The target is an HD-GYP domain-containing protein from Chloroflexota, or possibly one domain of it. Its site combines helices and loops, with hydrophobic side chains lying among charged ones.

Target sequence: MDTEFPATFDAMLANLTHALDGRDGSGANHGANVAELTVHLARALGIPESELIHYERGARLHDIGKVRVPETILLKPGSLTDQEFQIVRRHTTFGFEMLAPIELLRVAADIALAHHEHWDGSGYPRGLRGEAIPLPARVFAVVDVWDAVTSDRPYRGRWTRARAMEHIRALAGTQFDPKITRVFLEIIPDHFAME

The binder is a nanobody, which starts as: QVQLQESGGGSVQAGGSLRLSCVASGSPLSKYVNDWYRQAPGKQRELVAGILIGGKLTYGDFVKGRFTISRDNAKNTVYLQMDSLKPEDTAVYYCAAGLVGFYGIDGYYWGHGTQVTVSS

Folding the sequences together gives this model.
């Protein structure tokens, strides 16, 4: 079931995500970086090998809903207004709407919808709390922030890995699932040991 | 959205001290990572000091105990106390408030910068 038409869907989704490539300041390699690390974390958490492809796809597609956010807002230099920020937040529900009808992408749809939910309930779009947040979204959320702080941005250089780890640690129990955060911090030094 | 205004820059002899201030309006600084960055002419922008979410302080390696970052939440102000200044500390210093990964936007809000010049 999960292998039905995977190459066709991957090609279609690559075309859809191409329009967002680099436009929101996340950089051209964001999707690939987060996909690799999400799979590594999911495996360390004991997710079965047969399910890891769904985590990989969800990580690549998490921001696909940004194709429906006006370019004037996505490309705006400087700070967004509160109203513009509310428009950007809708990329989560737009992504869900695009992915949820595709059976092969149900896990990816959960990630797209919920990857900005916070463990303490302060996130969006639904304000889900704790384990009400889908596990794949809780896994991806940590990776997303890690990639953001460890990648160069137009307005700031990347953080050191040590600083990024302290940032992630400080968010355990608020933004992030504390168990997932602990596992992430255990595996991240080994993931980059070859540098 | 948060707006930032730096002050306290200026010229000082090597070995001297300066205290930079960054006053924020529009949102509490405690919601953000609070950073000082600096950029010398012809050099890369580099992190000087920061206050992470949760209050942990971090410093660039070159600081070596000479600078101290602090925040006064009642005044919505972050400070950088710079002691034992060296000519290589000469740069424009920028206050920044970081909303990294929060709300799906990797955004930093920046002040206009304040010049620090250290003469030998």
């Amino acid at each position: 079931m999960d292998t039905e038409f995977p190459a066709t869907f991957d090609a279609m989704l690559a075309n859809l995500t191409h329009a967002l490539d680099g436009r929101d300041g996340s950089g051209a390699n964001h999707g690939a970086n987060v996909a690799e690390l999400t799979v590594h974390l999911a495996r360390a958490l004991g997710i079965p090998e047969s399910e890891l492809i769904h985590y990989e796809r969800g990580a690549r597609l998490h921001d696909i809903g940004k194709v429906r956010v006006p370019e004037t807002i996505l490309l705006k230099p400087g700070s967004l207004t509160d109203q513009e920020f509310q428009i950007v937040r809708r990329h989560t529900t737009f992504g869900f709407e695009m992915l949820a009808p595709i059976e092969l992408l149900r896990v990816a749809a959960d990630i797209a919808l919920a990857h900005h939910e916070h463990w303490d309930g302060s996130g969006y779009p639904r304000g889900l709390r704790g384990e009400a947040i889908p596990l794949p979204a809780r896994v991806f959320a940590v990776v997303d922030v890690w990639d953001a702080v460890t990648s160069d941005r137009p307005y700031r250089g990347r953080w050191t890995r040590a600083r990024a780890m302290e940032h992630i640690r400080a968010l355990a129990g608020t933004q992030f699932d504390p168990k997932i955060t602990r596992v992430f911090l255990e595996i991240i030094p080994d993931h980059f040991a070859m540098e | 959205q948060v707006q930032l205004q730096e002050s306290g820059g200026g010229s000082v002899q090597a070995g001297g001290s300066l205290r930079l201030s960054c006053v924020a309006s529009g949102s509490p600084l405690s919601k953000y990572v609070n950073d000082w960055y600096r950029q010398a002419p012809g050099k890369q922008r580099e992190l000087v000091a920061g206050i992470l979410i949760g209050g942990k302080l971090t410093y660039g390696d070159f600081v070596k105990g000479r600078f101290t970052i602090s925040r006064d939440n009642a005044k919505n102000t972050v400070y950088l106390q710079m002691d034992s200044l060296k000519p290589e500390d000469t740069a424009v210093y920028y206050c920044a408030a970081g909303l990294v990964g929060f709300y799906g936007i990797d955004g930093y809000y920046w002040g206009h910068g304040t010049q620090v010049t250290v003469s030998s």

Every structure and outcome here reflects a computer model's view of the interface, and none is measured. Numbering is sequential along each chain and follows no antibody scheme. Mutated residues always belong to the binder, and the partners they touch to the target. Each variant is built on the best design so far, the incumbent, and its mutations are dropped unless it takes that place.

## Variant 1

Isoleucine goes in place of Val33, which rests against target Trp159, and tyrosine in place of Gly50, which grazes Arg163. The pair is predicted to be strongly unfavorable for binding. No reliable pose emerges, perhaps because a ring cannot fit where glycine sits.

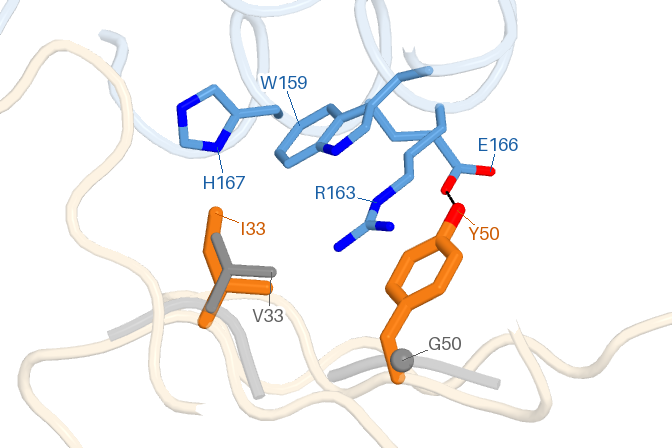
Isoleucine at 33 and tyrosine at 50, with old side chains gray, new ones orange, and target Trp159 and Arg163 among the blue residues. The close-ups each come from a single predicted structure, whose polar contacts are dashed; a bond that most other predictions lack is treated as absent in the text.

## Variant 2

Leucine goes in place of Gly50, beside target Arg163, and asparagine in place of Asp106, which forms salt bridges with Arg153 and Arg156. Predicted binding falls sharply. The model cannot place the binder confidently; crowding or the lost negative charge could be responsible.

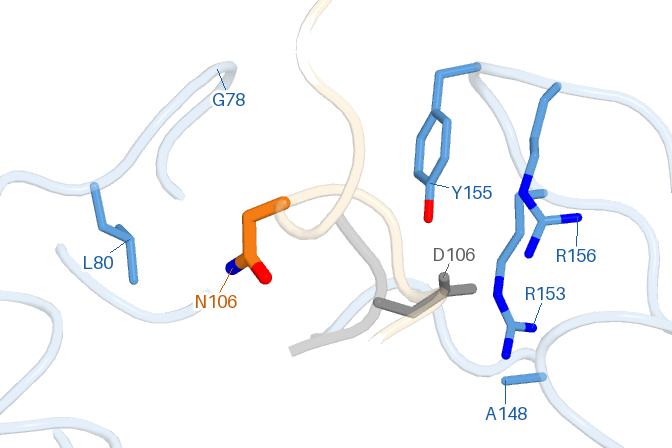
Asparagine at 106, laid onto the earlier pose, with target Arg153, Tyr155 and Arg156.

## Variant 3

Tyrosine goes in place of Leu52, which nestles among target Trp159, Arg163, Glu166 and His167. Serine replaces Phe102, against His118, and leucine replaces the arginine-pairing Asp106. Carrying these, the binder is expected to bind far worse than the incumbent. Its placement is uncertain, although leucine clearly cannot supply aspartate's salt bridges.

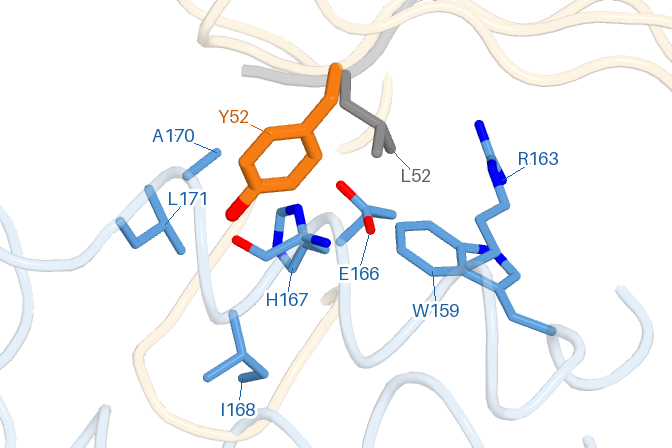
Tyrosine at 52, laid onto the earlier pose, with target Trp159, Glu166 and His167.

## Variant 4

Isoleucine goes in place of Val33, phenylalanine in place of Leu52, and leucine in place of Tyr108. All the old residues meet target Trp159, the tyrosine through a hydrogen bond. The modelled complex binds much less tightly. It lacks a dependable pose, possibly because the fit around Trp159 is disturbed.

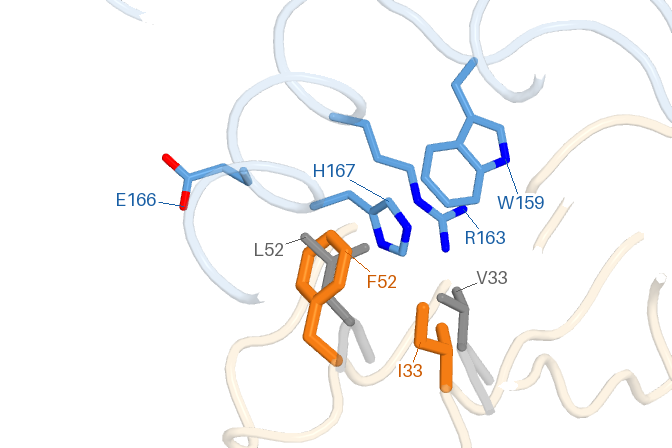
Phenylalanine at 52 and isoleucine at 33, with target Trp159 and Arg163.

## Variant 5

In the CDR3 loop, tryptophan goes in place of Val100, which touches target Val149, and serine in place of Phe102, against His118. Isoleucine replaces Tyr103, which contacts Phe85 and Arg89 and bonds through its backbone to Tyr124. The binder is predicted to be tighter and becomes the incumbent.

Trp100 spreads across target Val145, Val149, Trp159 and His167, and its backbone bonds to Gln175. Ile103 lies against Phe85 and Val88, while Ser102 only brushes Phe85. The large indole plausibly fills space that valine leaves empty, though the mutations share the credit. The gain comes despite binder Asp106 losing its salt bridge to Arg156.

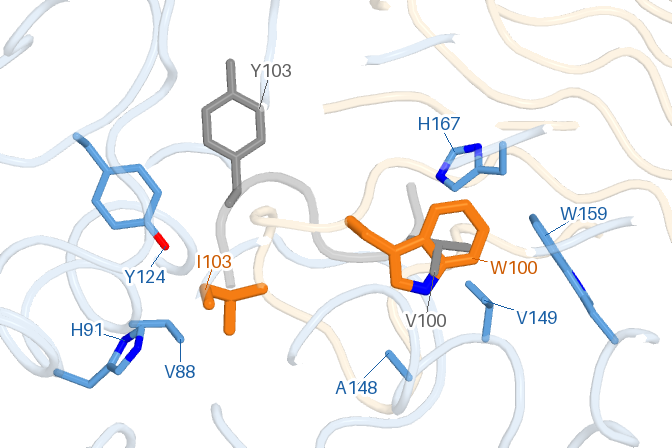
Tryptophan at 100 and isoleucine at 103, with target Val88, Val149, Trp159 and His167.

## Variant 6

Leucine goes in place of Ile105, now only skimming target Asp24, Leu74 and Arg153, and asparagine in place of Tyr109, which touches Ser79 and Phe85. The pair is computed to be favorable for binding and is carried forward.

Leu105 settles against target Leu74, Leu80 and Val88, and Asn109 retains Ser79. Leucine branches farther from the backbone than isoleucine, which may suit this hydrophobic patch. Binder Trp100 also trades Val149 and Trp159 for packing and a hydrogen bond with Asp144.

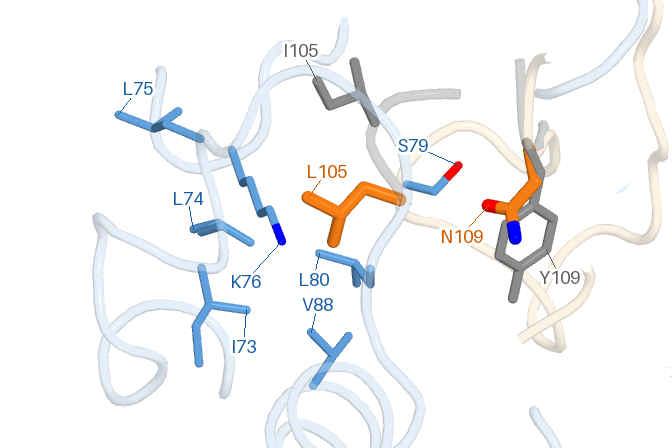
Leucine at 105 and asparagine at 109, with target Leu74, Ser79, Leu80 and Val88.

## Variant 7

Leucine goes in place of Gly50, near target Arg163, and serine in place of Thr58, which hydrogen-bonds to that arginine. Aspartate replaces Gly104, which grazes Leu80 and Phe85. Predicted binding drops steeply, with no trustworthy pose. Either glycine site may lack room for a side chain.

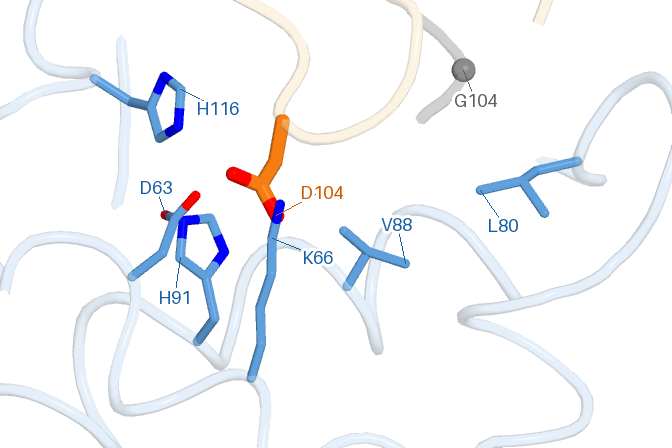
Aspartate at 104, laid onto the earlier pose, with target Asp63, Lys66 and Leu80.

## Variant 8

Glutamate goes in place of Leu52, in its niche by target Trp159, and histidine in place of Asn109, against Ser79. Methionine replaces Trp100, which contacts Asp144, Val145, Ala148 and Arg153. This binder is expected to bind far worse.

Glu52 holds only His167, Met100 lacks the Asp144 hydrogen bond, and His109 scarcely reaches Ser79. Binder Lys56 and Thr58 lose their bonds to Glu166 and Arg163, suggesting that the surrounding CDR2 loop is unsettled.

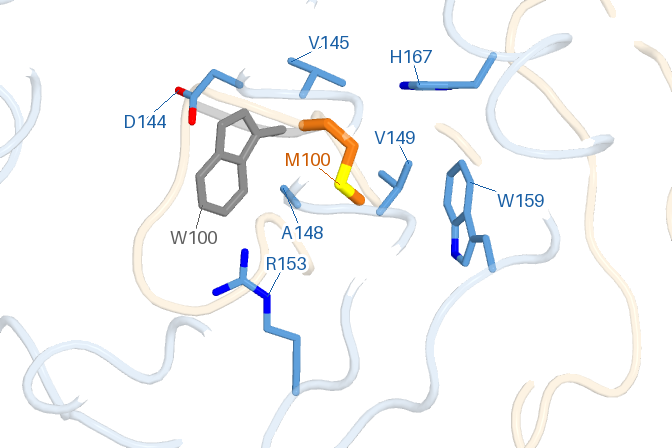
Methionine at 100, with target Asp144, Val145, Val149 and His167.

## Variant 9

Phenylalanine goes in place of Ile51, which has no lasting target contact, and proline in place of Ile53, against Leu171. Serine replaces Tyr108, which engages Arg156 and Trp159. The computed complex is much weaker and its arrangement unresolved. Proline may distort CDR2, and serine removes a broad packing surface.

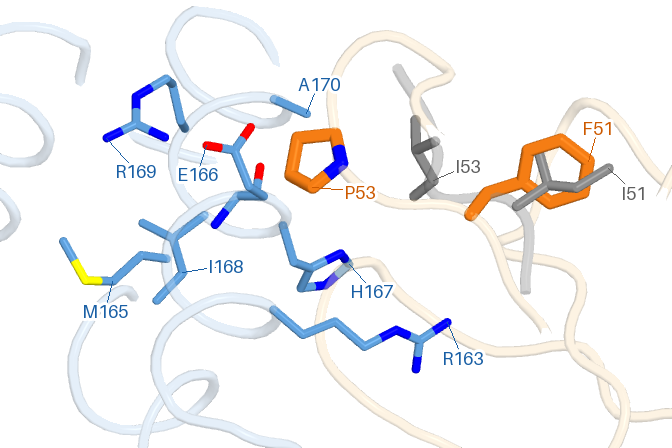
Proline at 53 and phenylalanine at 51, laid onto the earlier pose, with target Glu166, His167 and Ala170.

## Variant 10

Tryptophan goes in place of Asp35, which forms a salt bridge with target Arg163. Threonine replaces Trp100, bonded to Asp144, and histidine replaces Asn109, against Ser79. The prediction is a far looser binder with no settled pose. Losing the charge pair or the indole could explain it.

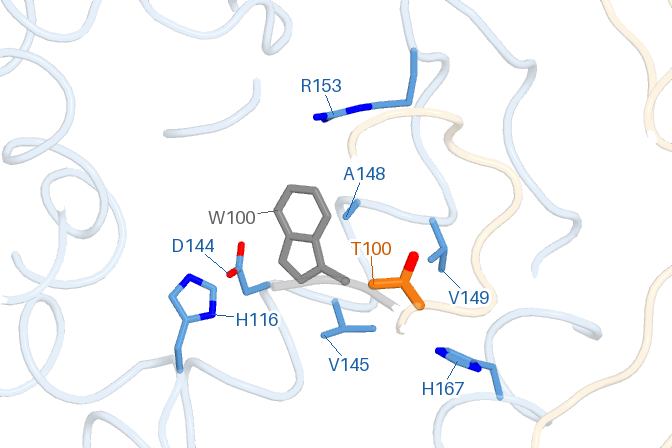
Threonine at 100, laid onto the earlier pose, with target Asp144, Val145 and Ala148.

## Variant 11

Serine goes in place of Ile53, against target Leu171, and methionine in place of Trp100, the partner of Asp144. Together they are predicted to be highly unfavorable. Ser53 hardly meets Leu171, and Met100 lies against Val149, Trp159 and His167. Binder Tyr108 also loses its hydrogen bond to Trp159. Both replacements probably fill their sites less well.

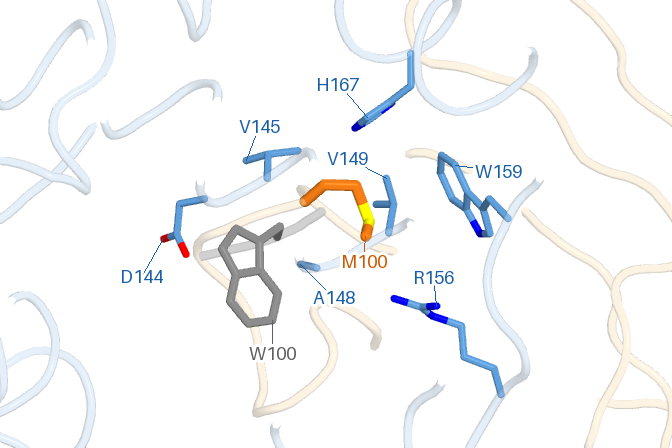
Methionine at 100, with target Asp144, Val149 and Trp159.

## Variant 12

Isoleucine goes in place of Leu52, in the target's Trp159 niche, and proline in place of Thr58, bonded to Arg163. Modelled binding is far down. Ile52 keeps Arg163 and Glu166 but misses Trp159 and His167, Pro58 offers no hydrogen bond, and binder Ile53 leaves Leu171. Shape appears to matter here as well as hydrophobicity.

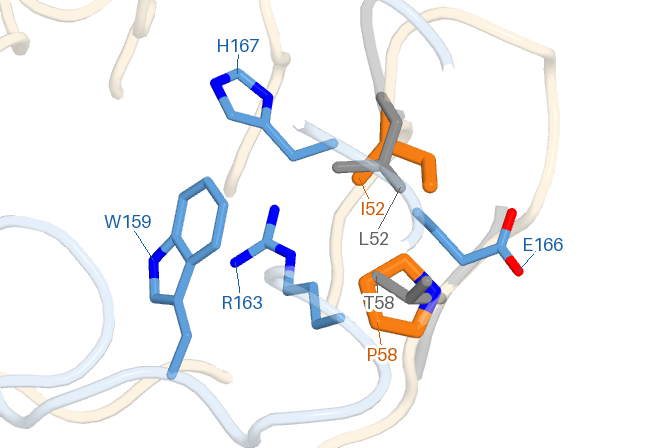
Isoleucine at 52 and proline at 58, with target Trp159, Arg163, Glu166 and His167.

## Variant 13

Tryptophan goes in place of Ile53, against target Leu171, and leucine in place of Tyr108, against Arg156 and Trp159. With these, the binder is predicted to bind much worse. Trp53 retains Leu171, but Leu108 merely brushes Arg156, and binder Trp100 loses Asp144. The missing tyrosine is a plausible cause, though it is not isolated.

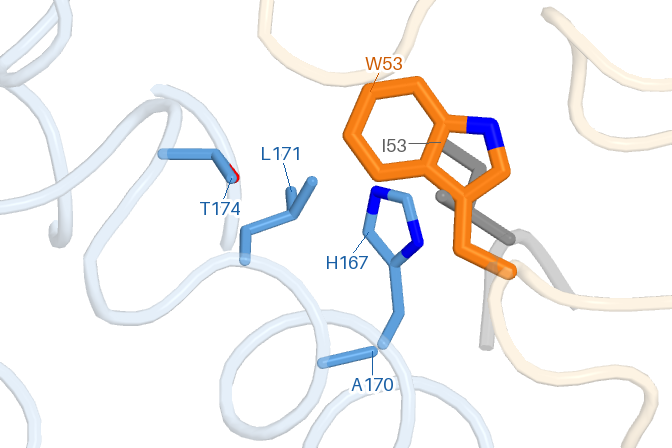
Tryptophan at 53, with target His167, Ala170 and Leu171.

## Variant 14

Arginine goes in place of both Gly50, near target Arg163, and Ser102, near Phe85 and His118. Isoleucine replaces Leu105 on the Leu74 patch. The complex is expected to hold far less tightly, and no convincing pose appears. Arginine at 50 could both crowd and repel Arg163.

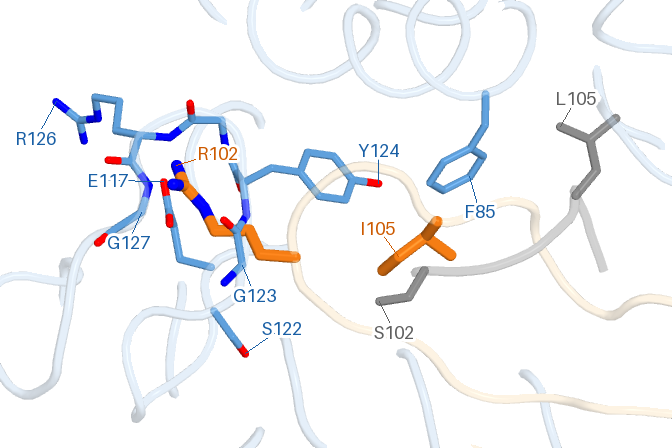
Isoleucine at 105 and arginine at 102, laid onto the earlier pose, with target Phe85, Glu117 and Tyr124.

## Variant 15

Valine returns in place of Trp100, bonded to target Asp144, and tyrosine in place of Asn109, against Ser79. The binder is computed to be looser. Val100 reaches Ala148 and Val149 but not Asp144, Tyr109 meets Phe85, and binder Gly101 loses its backbone bond to Tyr124. This fits a preference for tryptophan at 100, though position 109 may contribute.

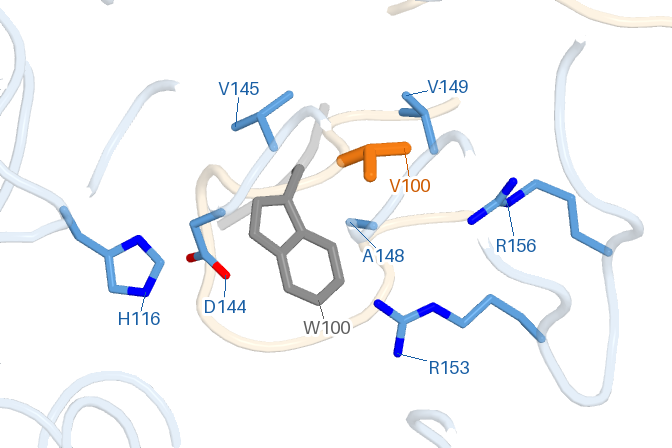
Valine at 100, with target Asp144, Ala148 and Val149.

## Variant 16

Methionine goes in place of Asp35, paired with target Arg163, and tyrosine in place of both Leu52, by Trp159, and Asn109, by Ser79. The set is predicted to be very unfavorable. The pose shifts: Tyr52 hydrogen-bonds to His167 and Tyr109 to Asp82, while Met35 makes only faint contact. The new bonds apparently cannot repay the lost salt bridge and packing.

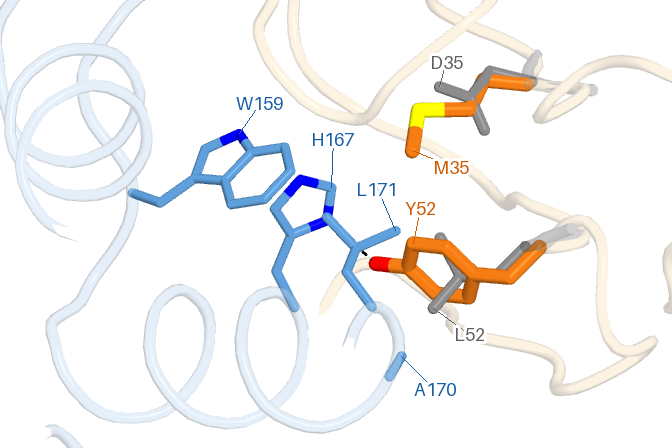
Tyrosine at 52 and methionine at 35, with target Trp159 and His167 and the old binder laid onto the new pose.

## Variant 17

Alanine goes in place of Leu52, by target Trp159 and Arg163, and arginine in place of Trp100, by Asp144. Computed binding plunges. Ala52 has no steady partner, and binder Thr58 lets go of Arg163. Arg100 finds a salt bridge with Asp120 and a hydrogen bond with Ser122, seemingly poor compensation for the lost packing.

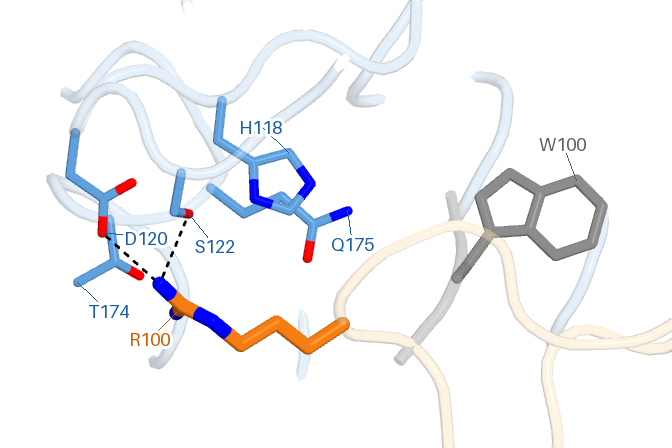
Arginine at 100, with target Asp120 and Ser122 and the old binder laid onto the new pose.

## Variant 18

Asparagine goes in place of Lys56, which forms a salt bridge with target Glu166, and arginine in place of Gly104, near Leu80 and Phe85. Leucine replaces Asp106, now only skimming Arg153, Tyr155 and Arg156. The binder is expected to bind far worse.

Asn56 hydrogen-bonds to Glu166, Arg104 bonds to the backbone of Lys76 and Gly78, and Leu106 rests on Arg153. However, the salt bridge is gone and binder Trp100 leaves Asp144 and Ala148, which may outweigh those additions.

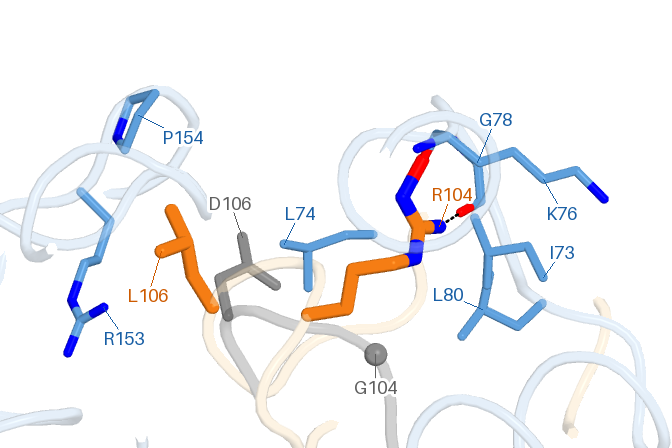
Arginine at 104 and leucine at 106, with target Lys76, Gly78 and Arg153 and the old binder laid onto the new pose.

## What the predictions favor

The best design is variant 6, predicted to bind far better than the start. It carries Trp100, Ser102, Ile103, Leu105 and Asn109.

Final sequence: QVQLQESGGGSVQAGGSLRLSCVASGSPLSKYVNDWYRQAPGKQRELVAGILIGGKLTYGDFVKGRFTISRDNAKNTVYLQMDSLKPEDTAVYYCAAGLWGSIGLDGYNWGHGTQVTVSS

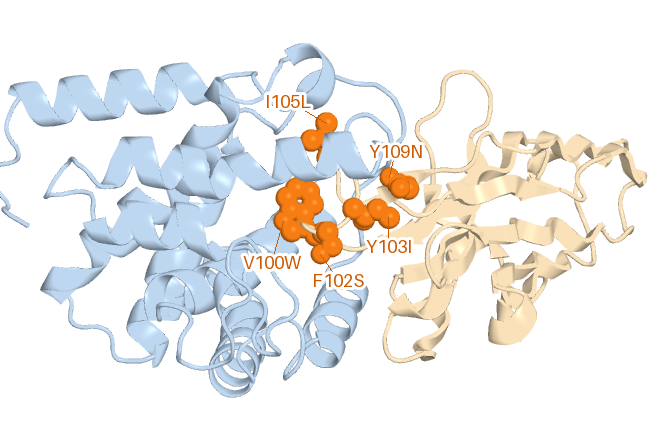
The final complex, with the target pale blue, the binder pale orange and the changed side chains as orange spheres.

No mutation is tried alone, so preferences at single positions remain inferences. In CDR3, the predictions favor tryptophan at 100, packing on target Val145 and Ala148 while bonding to Asp144. They also favor leucine at 105 for the patch of Leu74, Leu80 and Val88, and tyrosine at 108 against Arg156 and Trp159.

Elsewhere they favor keeping hydrophobic binder Leu52 and Ile53 against the target helix that runs through Arg163 and Leu171. Polar partners complete that fit: binder Asp35 and Thr58 for target Arg163, and binder Lys56 for target Glu166. They argue against adding side chains at binder Gly50 or Gly104, reshaping Leu52, replacing Trp100, or trading those salt bridges for new contacts elsewhere.